Side-chain substitutions in an antibody Fv designed against an ABM domain-containing protein

The surface that this Fv covers on its target, an ABM domain-containing protein, has two parts. A helical stretch presents aromatic and aliphatic side chains among several arginines, and a neighboring strand offers backbone groups for hydrogen bonding, with both charged and nonpolar side chains along it.

Target sequence: MLLIIGTIRLPPDRLDEARPVMERMVRASRAEDGCLEYSYAQDVLDPGLIRITEVWRARPALDAHFRSPHLADWRASWPGLGIGERNLVLYEAGEAMPT

Starting Fv: VH: EVQLVESGGGLVQPGGSLRLSCAASGFKLKHFNMNWVRQAPGKGLEWVGEITNKFYDYTTHYAESVKGRFTISRDDSKNSLYLQMNSLKTEDTAVYYCARLPGFYIVIVGDGGNLSPWGQGTTVTVSS VL: DIVMTQTPLSLSVTPGQPASISCKSSQSVGSPLFFGAINWVLQKPGQSPQRLIYEGYQRSSGVPDRFSGSGSGTDFTLKISRVEAEDVGVYYCMQFLKGPTFGQGTKLEIK

Folding the sequences together gives this model.
Amino acid sequence: MLLIIGTIRLPPDRLDEARPVMERMVRASRAEDGCLEYSYAQDVLDPGLIRITEVWRARPALDAHFRSPHLADWRASWPGLGIGERNLVLYEAGEAMPT
Amino acid sequence: EVQLVESGGGLVQPGGSLRLSCAASGFKLKHFNMNWVRQAPGKGLEWVGEITNKFYDYTTHYAESVKGRFTISRDDSKNSLYLQMNSLKTEDTAVYYCARLPGFYIVIVGDGGNLSPWGQGTTVTVSS
Amino acid sequence: DIVMTQTPLSLSVTPGQPASISCKSSQSVGSPLFFGAINWVLQKPGQSPQRLIYEGYQRSSGVPDRFSGSGSGTDFTLKISRVEAEDVGVYYCMQFLKGPTFGQGTKLEIK
């Protein structure tokens, strides 16, 4: 499995404007074959920090995601919404184990 | 503190060889694609080549002007990048920088707007 | 190869006045993952290059807000709203859609 964890920054006063765009991105990504998790969450201590968690079955699924029209649309919205400071890390992970 | 430090520059005759090193500190080299960039005296910046990280299979790409003569390698366990330069020409005279730049492959890992380091450079002079 | 053309190649500015540098690419540098596959780099006298603007518009950490990047497709602009003495140096645009290529550089001097 491939795990992507990190953050982006969004002006807090632009969150309501950004929410429909983020929702479309998350819903479309969750519908992709090989997407096991896709989530955006606001940090409770930093209202401008959006935490991102993605889990992908394997590299072909992630490569397909990078070519998707919904990713292109999402990234095109960033300048107008003031989104930036992307800080994501990719991990290779074994099978999930319940805790 | 994030740093890149180049070494191995010097004076060499045309047709000679030289190996440059770049030591990284303050970050893990293994996560990033790495580049060499050069600057001839009084000239602008010229990209030399790229080596990708392990996720992209350590693939290399070169500017046409150096293809077949220069080889980029890395040792992630030593946090180091290398440039092997063969069949050197007077036109290769430049300050050589190692740098963390985007390249042919889309970088999954972002830096969050933090410093994208360049080294201080090492001088290569190719002259008779 | 994507050729990057900068204008002007030299710029002399009175302190406190604005400055604008244009960068035009020989083909579009749009990308599905970036607003624009272009960075702006400054090389101050006697120093190594440093990134100012990344991915078309985003300021690197520690870069003052008087610097801004804009543009799309083939046409990109770096603006300095009020030039200061510390801004002297050579500014390069760099595309990274297909292996990095640099513009010729724009030398900024103080009048």

Every structure and effect described here is predicted, and none comes from measurement. Numbering is sequential along each chain rather than by an antibody scheme. Binder residues carry VH or VL, and residues without a chain label belong to the target. Each step modifies the parent sequence, meaning the best design up to that point.

At the outset, CDR-H3 lies along the strand, where VH Gly110 and VH Gly112 make main-chain hydrogen bonds to Leu88 and Arg86. CDR-L1 rests on the helical stretch, CDR-L2 spans Arg75 to Arg86, and CDR-H2 reaches Arg59.

1. VH F55W, in CDR-H2, leaves the prediction essentially unchanged, and the parent sequence stays. Like the phenylalanine, the tryptophan lies against Leu2, Arg59 and Leu90 and hydrogen bonds to Arg59 through its backbone. The site appears to have room for a larger ring without rewarding it.

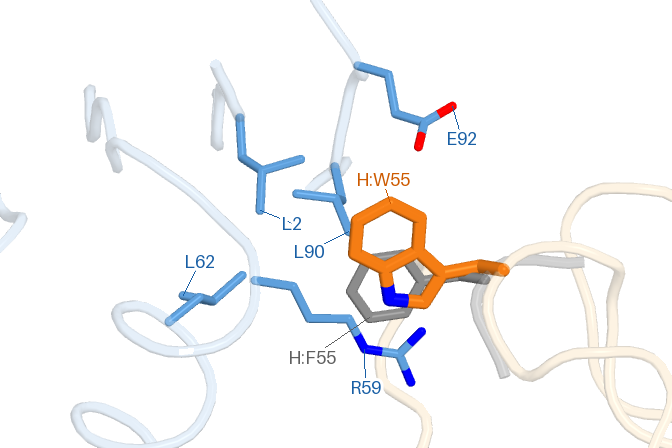
VH F55W beside Leu2, Arg59 and Leu90, with the old side chain gray, the new one orange and target residues blue. The close-ups each come from a single predicted structure, whose polar contacts are dashed; the text counts only contacts that most of the models share.

2. VH F55E together with VL E55Q is computed to be strongly unfavorable. The model cannot place this variant reliably, so only the old contacts can guide us. One substitution puts a carboxylate where a ring met two leucines and Arg59, and the other neutralizes the CDR-L2 glutamate that formed salt bridges with Arg75 and Arg86. Either could be costly.

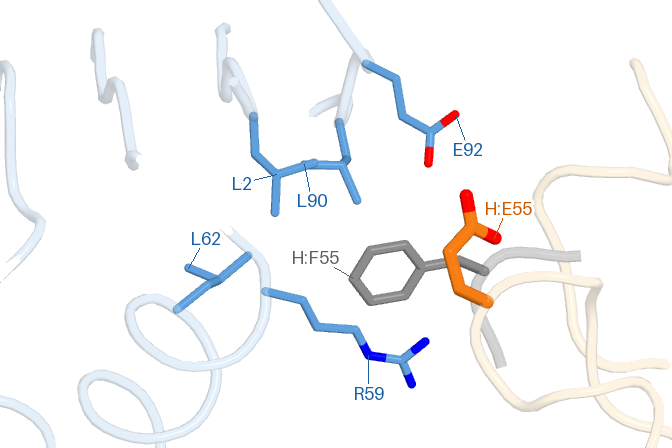
VH F55E, laid onto the parent's pose, near Leu2, Arg59 and Leu90.

3. VH D111I, VL G30R and VL Q58L come out ahead in the prediction and enter the parent sequence. In CDR-H3, an aspartate that grazed Arg86 becomes an isoleucine that grazes Val89. VL Leu58 keeps the glutamine's contact with Gly84 but gives up its hydrogen bond to the Glu85 backbone, while VL position 30 has no consistent partner before or after. Elsewhere, new hydrogen bonds link VH Asn114 to Glu85 and VL Tyr54 to the Arg86 backbone. The Fv may sit better along the strand, though no single substitution can be credited.

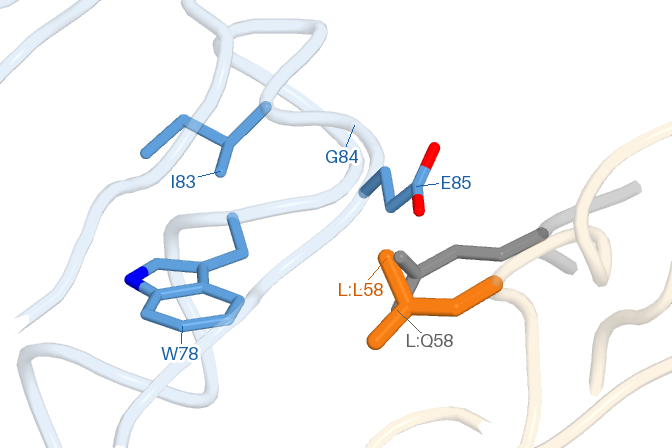
VL Q58L with Trp78, Ile83, Gly84 and Glu85.

4. With VH F55H and VL F35L, the modelled interaction gets much weaker, and no dependable pose emerges. In the parent, VH Phe55 contacts Leu2, Arg59 and Glu92, and VL Phe35 in CDR-L1 rests on Pro79. Histidine is smaller and more polar than phenylalanine, and leucine lacks its flat face, so packing could suffer at either site.

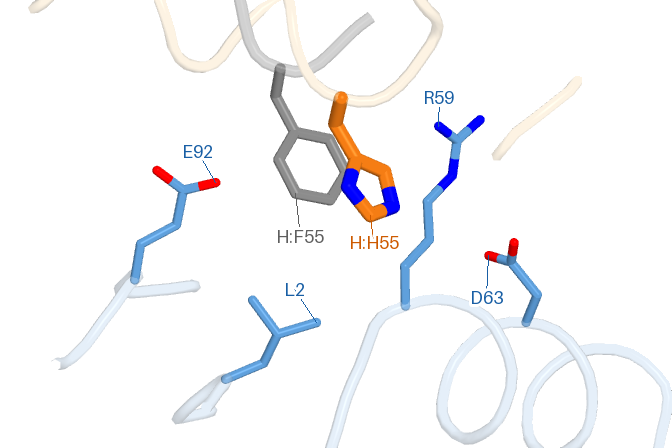
VH F55H among Leu2, Arg59, Asp63 and Glu92.

5. VL F34Y with VL P100T is computed to be favorable, and both are carried forward. VL residue 34 only brushes Arg75 and Arg86, with or without the hydroxyl, and VL residue 100 in CDR-L3 makes no lasting target contact. VL Phe35 picks up Ala76, while VL Tyr54 loses its hydrogen bond to Arg86. These small shifts do not really explain the gain.

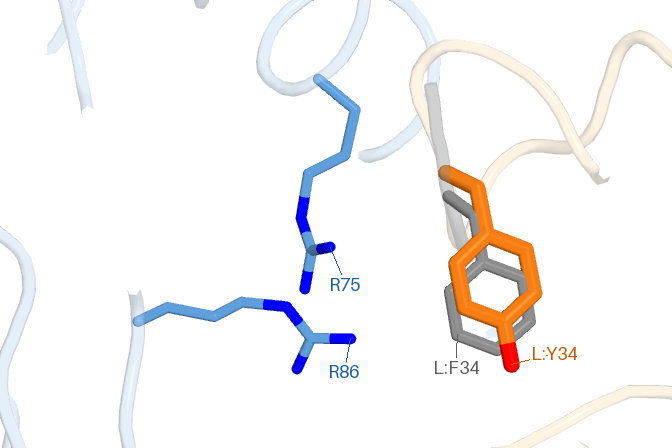
VL F34Y next to Arg75 and Arg86.

6. VH Y56W, VH Y105I, VL F35V and VL G36A make the modelled interaction stronger, and all four join the parent sequence. Where VL Phe35 met Ala76 and Pro79, the valine fits against Arg75, Trp78 and Pro79, while VL residue 36 still has no steady contact. VH Trp56 trades the tyrosine's packing on Arg59 for light contact with Arg59 and Phe66, and VH Ile105 just reaches Leu88. Along CDR-L1, VL Arg30 now forms a salt bridge with Asp73 and VL Pro32 adds Phe66 and Leu71, although VL Leu33 loses its backbone hydrogen bond to Arg75. The smaller valine may let the loop settle closer, but its share is not isolated here.

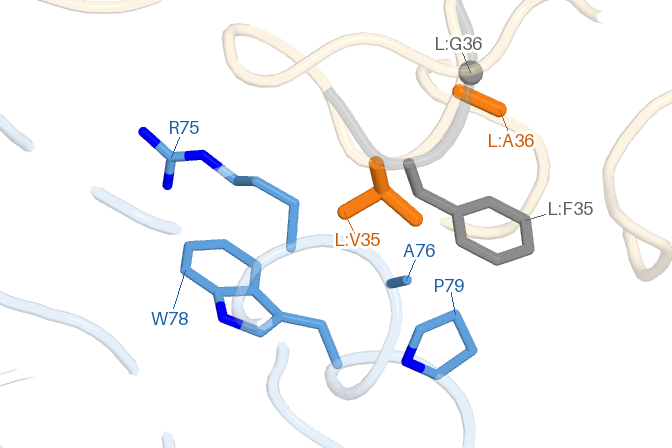
VL F35V and VL G36A with Arg75, Ala76, Trp78 and Pro79.

7. VL Y57A falls far behind in the prediction. This CDR-L2 tyrosine lays its ring against Trp78 and Pro79 and hydrogen bonds to the Ile83 backbone. A methyl group can replace neither function, and the variant has no reliable pose. As the only substitution, it shows that the side chain matters to the model, without separating ring from hydroxyl.

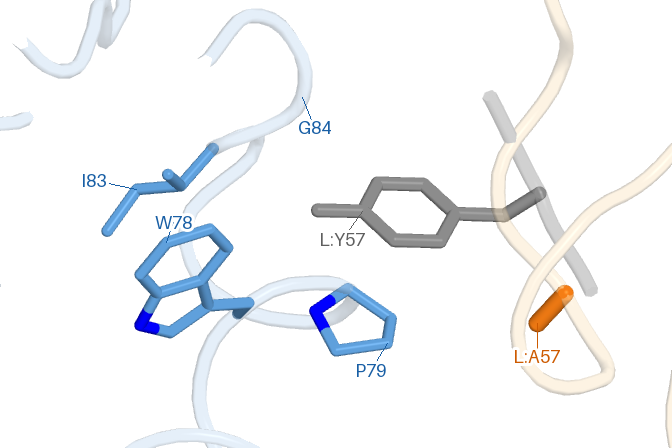
VL Y57A opposite Trp78, Pro79, Ile83 and Gly84.

8. VL V29L comes out ahead in the prediction and is kept. Neither valine nor leucine at this CDR-L1 position holds a steady contact with the target, so the interface offers no direct explanation. The leucine might support the loop's conformation from within the Fv.

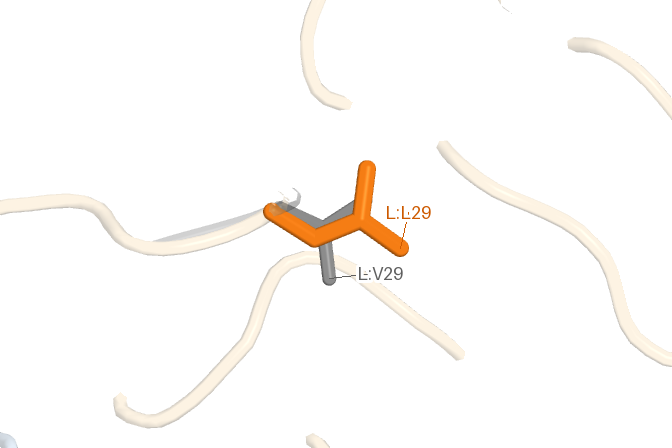
VL V29L, with no target residue near enough to be drawn.

9. VH I106M, VL P32S and VL Y34F are computed to be unfavorable. VL Pro32 covers Phe66, Arg67, Leu71 and Ala72. Serine retains Leu71, Ala72 and the backbone hydrogen bond to Arg75, but exchanges the other packing for a hydrogen bond to the Phe66 backbone. VH Met106 gains a glancing contact with Arg86, and VL residue 34 remains peripheral. Losing proline's nonpolar surface and rigidity is a plausible cause, though the variant also undoes part of step 5.

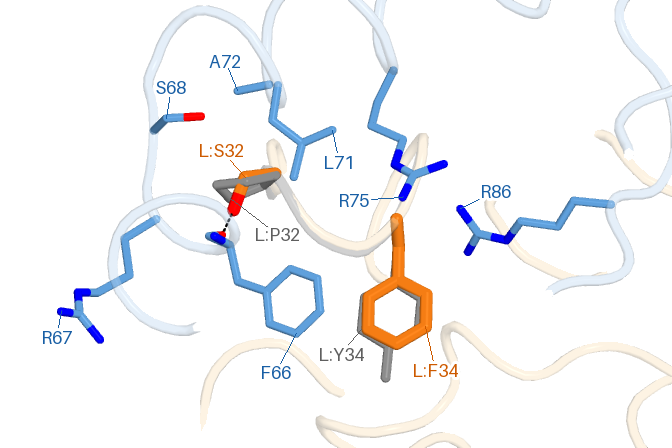
VL P32S and VL Y34F with Phe66, Arg67, Leu71, Ala72, Arg75 and Arg86.

10. An Fv carrying VH G110I, VL Y54F and VL L58I is much less likely to bind, by the model. The main-chain hydrogen bond between VH Gly110 and Leu88 disappears, leaving the isoleucine in only marginal contact. VL framework residue 54 loses its faint touch on Glu85, while VL Ile58 still meets Gly84. New contacts from VH Phe55 to Leu2 and from VH Asp57 to Arg59, the latter a salt bridge, do not compensate. The likeliest reading is that a branched side chain in place of glycine disturbs the pairing with the strand.

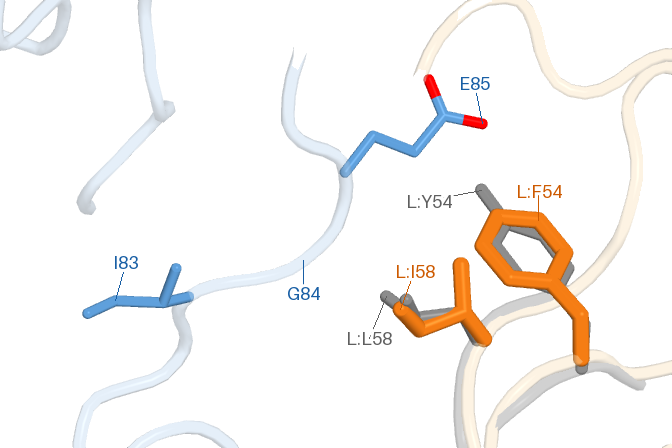
VL L58I and VL Y54F near Ile83, Gly84 and Glu85.

11. VH N114R plus VL L97D greatly weakens the modelled interaction. The CDR-H3 asparagine sat against Glu85, whereas the arginine hardly engages it and forms no salt bridge despite the opposite charge. VL residue 97, in CDR-L3, has no stable target contact in either form. An aspartate there could upset the Fv's own packing, but the contacts leave the size of the loss unexplained.

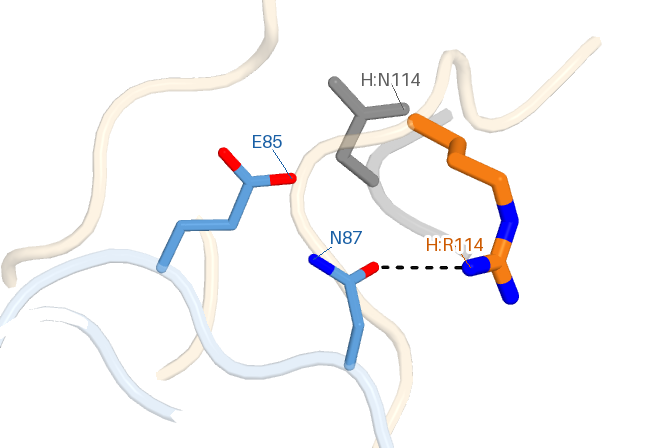
VH N114R beside Glu85 and Asn87.

12. VH V109T, VL S31D, VL V35L and VL Y57W come out far behind in the prediction, with no trustworthy pose. In the parent, VH Val109 pairs its backbone with Leu88, VL Ser31 skims Ala72 and Arg75, and VL Val35 and VL Tyr57 both press on Trp78 and Pro79. Enlarging these last two binder residues may crowd their shared patch, and tryptophan lacks the tyrosine's hydroxyl for Ile83. The added polarity at the other two sites could also contribute.

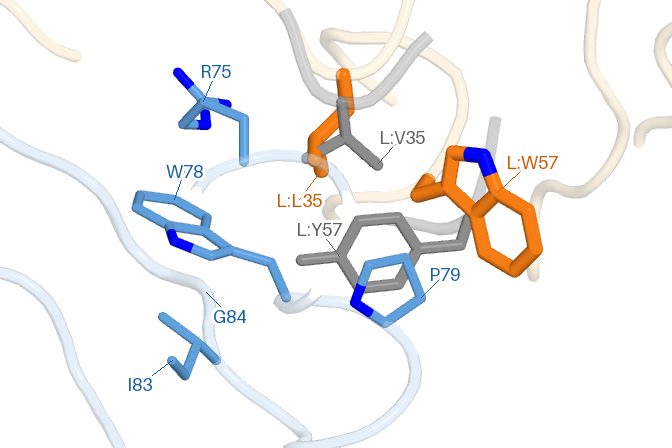
VL V35L and VL Y57W around Arg75, Trp78, Pro79 and Ile83.

13. VL R30V is computed to be unfavorable. The arginine lies across Ala72 and forms a salt bridge with Asp73, and the short, neutral valine keeps neither contact. The arginine had no steady partner when it arrived in step 3, but it appears to contribute in the loop's present arrangement.

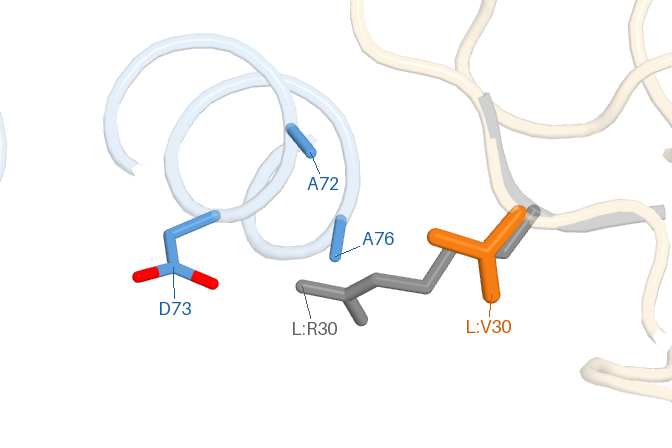
VL R30V with Ala72, Asp73 and Ala76.

14. VH I108L comes out level with the parent sequence in the prediction and is not adopted. This CDR-H3 side chain shifts its packing from Phe66 to Leu90, and VH Asn114 loses contact with Glu85. One nonpolar contact seems to stand in for another.

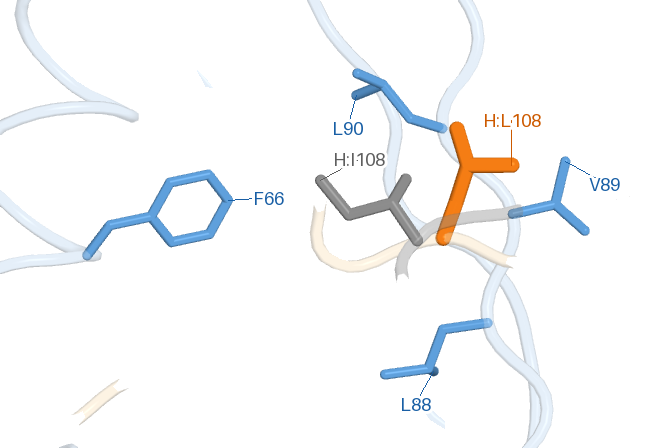
VH I108L among Phe66, Leu88, Val89 and Leu90.

15. VH I108M makes no appreciable difference to the modelled interaction, so isoleucine stays. Methionine gives up Phe66 and only skirts Leu88. Taken with the leucine result, this suggests that the exact shape of a nonpolar residue here matters little.

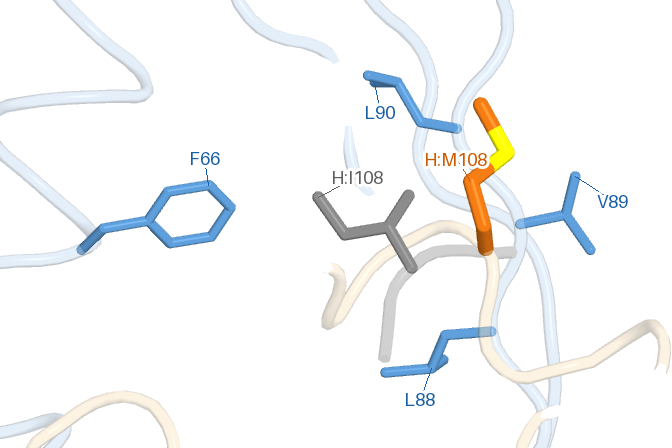
VH I108M with Phe66, Leu88, Val89 and Leu90.

16. VH F55E, VH V107L, VL Y54F and VL Y57F make binding far less likely, by the model, which finds no convincing pose. Glutamate replaces a ring that now contacts Arg59, Phe66 and Leu90, and VL Phe57 lacks the hydroxyl for bonding to Ile83. VH Val107 and VL Tyr54 had only slight contacts, with Leu88 and Glu85 respectively. Both variants containing VH F55E fare very poorly, which casts suspicion on it, although neither tests it alone.

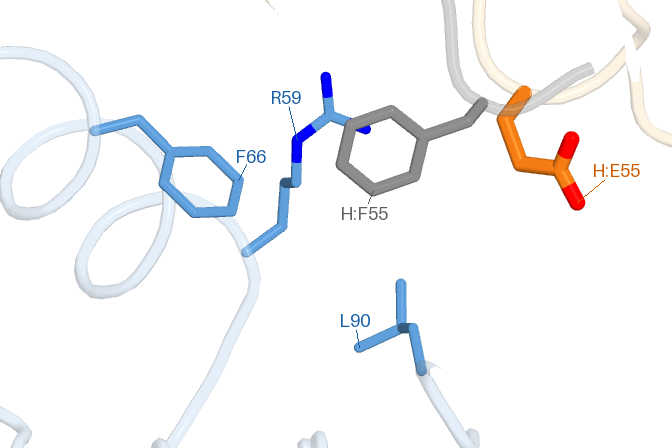
VH F55E, superimposed on the parent's pose, beside Arg59, Phe66 and Leu90.

17. VL V35F with VL L58N is computed to be strongly unfavorable. The phenylalanine returns to Ala76 and Pro79, giving up the valine's contacts with Arg75 and Trp78, and the asparagine only brushes Gly84 and Glu85 where leucine rested on Gly84. Backbone hydrogen bonds from VL Pro32 to Arg75 and VL Leu33 to Arg86 go, as does the VH Asn114 contact with Glu85. In exchange, VL Leu33 bonds to Arg75, VH Phe55 reaches Leu2 and VH Asp57 pairs with Arg59. The ring may displace CDR-L1, consistent with step 6, but the asparagine could share the cost.

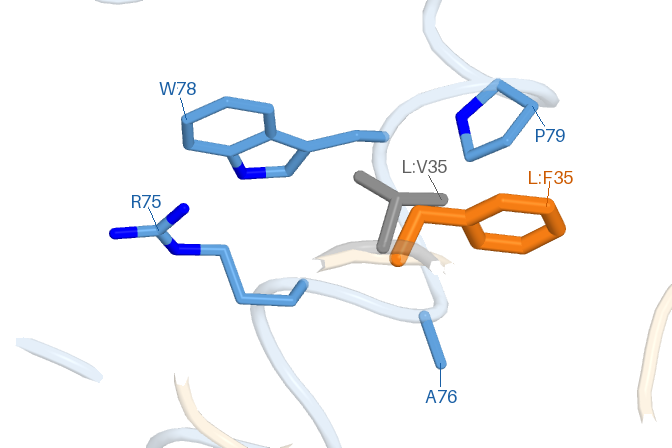
VL V35F against Arg75, Ala76, Trp78 and Pro79.

The best design is the parent sequence established at step 8, which comes out far ahead of the start in the prediction and has a confidently modelled interface. It carries Y56W, Y105I and D111I in VH, and V29L, G30R, F34Y, F35V, G36A, Q58L and P100T in VL.

Final Fv: VH: EVQLVESGGGLVQPGGSLRLSCAASGFKLKHFNMNWVRQAPGKGLEWVGEITNKFWDYTTHYAESVKGRFTISRDDSKNSLYLQMNSLKTEDTAVYYCARLPGFIIVIVGIGGNLSPWGQGTTVTVSS VL: DIVMTQTPLSLSVTPGQPASISCKSSQSLRSPLYVAAINWVLQKPGQSPQRLIYEGYLRSSGVPDRFSGSGSGTDFTLKISRVEAEDVGVYYCMQFLKGTTFGQGTKLEIK

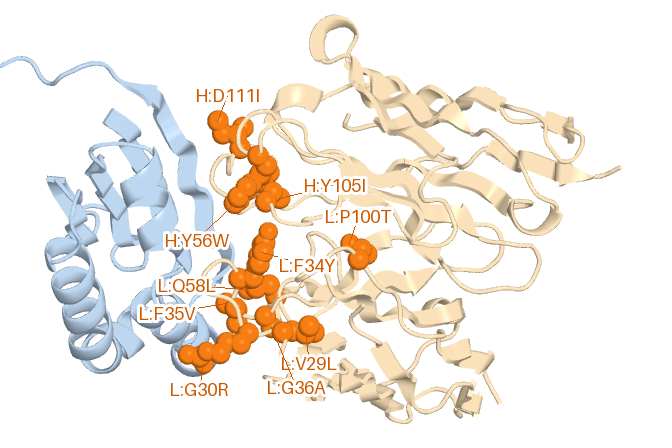
The final complex, with the target pale blue, the binder pale orange and side chains that differ from the start as orange spheres.

On the helical part of this target, the predictions favor compact nonpolar residues in CDR-L1: VL Pro32 over Phe66, Arg67, Leu71 and Ala72, and VL Val35 against Arg75, Trp78 and Pro79, with VL Leu33 adding to the cover on Phe66. They also favor a long, positive side chain at VL 30 for Asp73, and tyrosine at VL 57 to combine ring packing with a hydrogen bond to Ile83. These last two preferences rest on single substitutions, as does the preference for leucine at VL 29, outside the contact surface.

Along the strand, the favored design pairs the backbones of VH Val109 and VH Gly110 with Leu88, sets VH Ile111 on Val89, VH Asn114 on Glu85 and VL Leu58 on Gly84, and answers Arg86 with the acidic VL Glu55. Near Arg59, phenylalanine and tryptophan serve about equally at VH 55, and VH 108 accepts isoleucine, leucine or methionine. The predictions argue against shortening VL Tyr57 or VL Arg30. Less certainly, because the evidence comes from combined substitutions, they also disfavor polar residues at VH 55, bulk at VH 110 and side chains larger than valine at VL 35.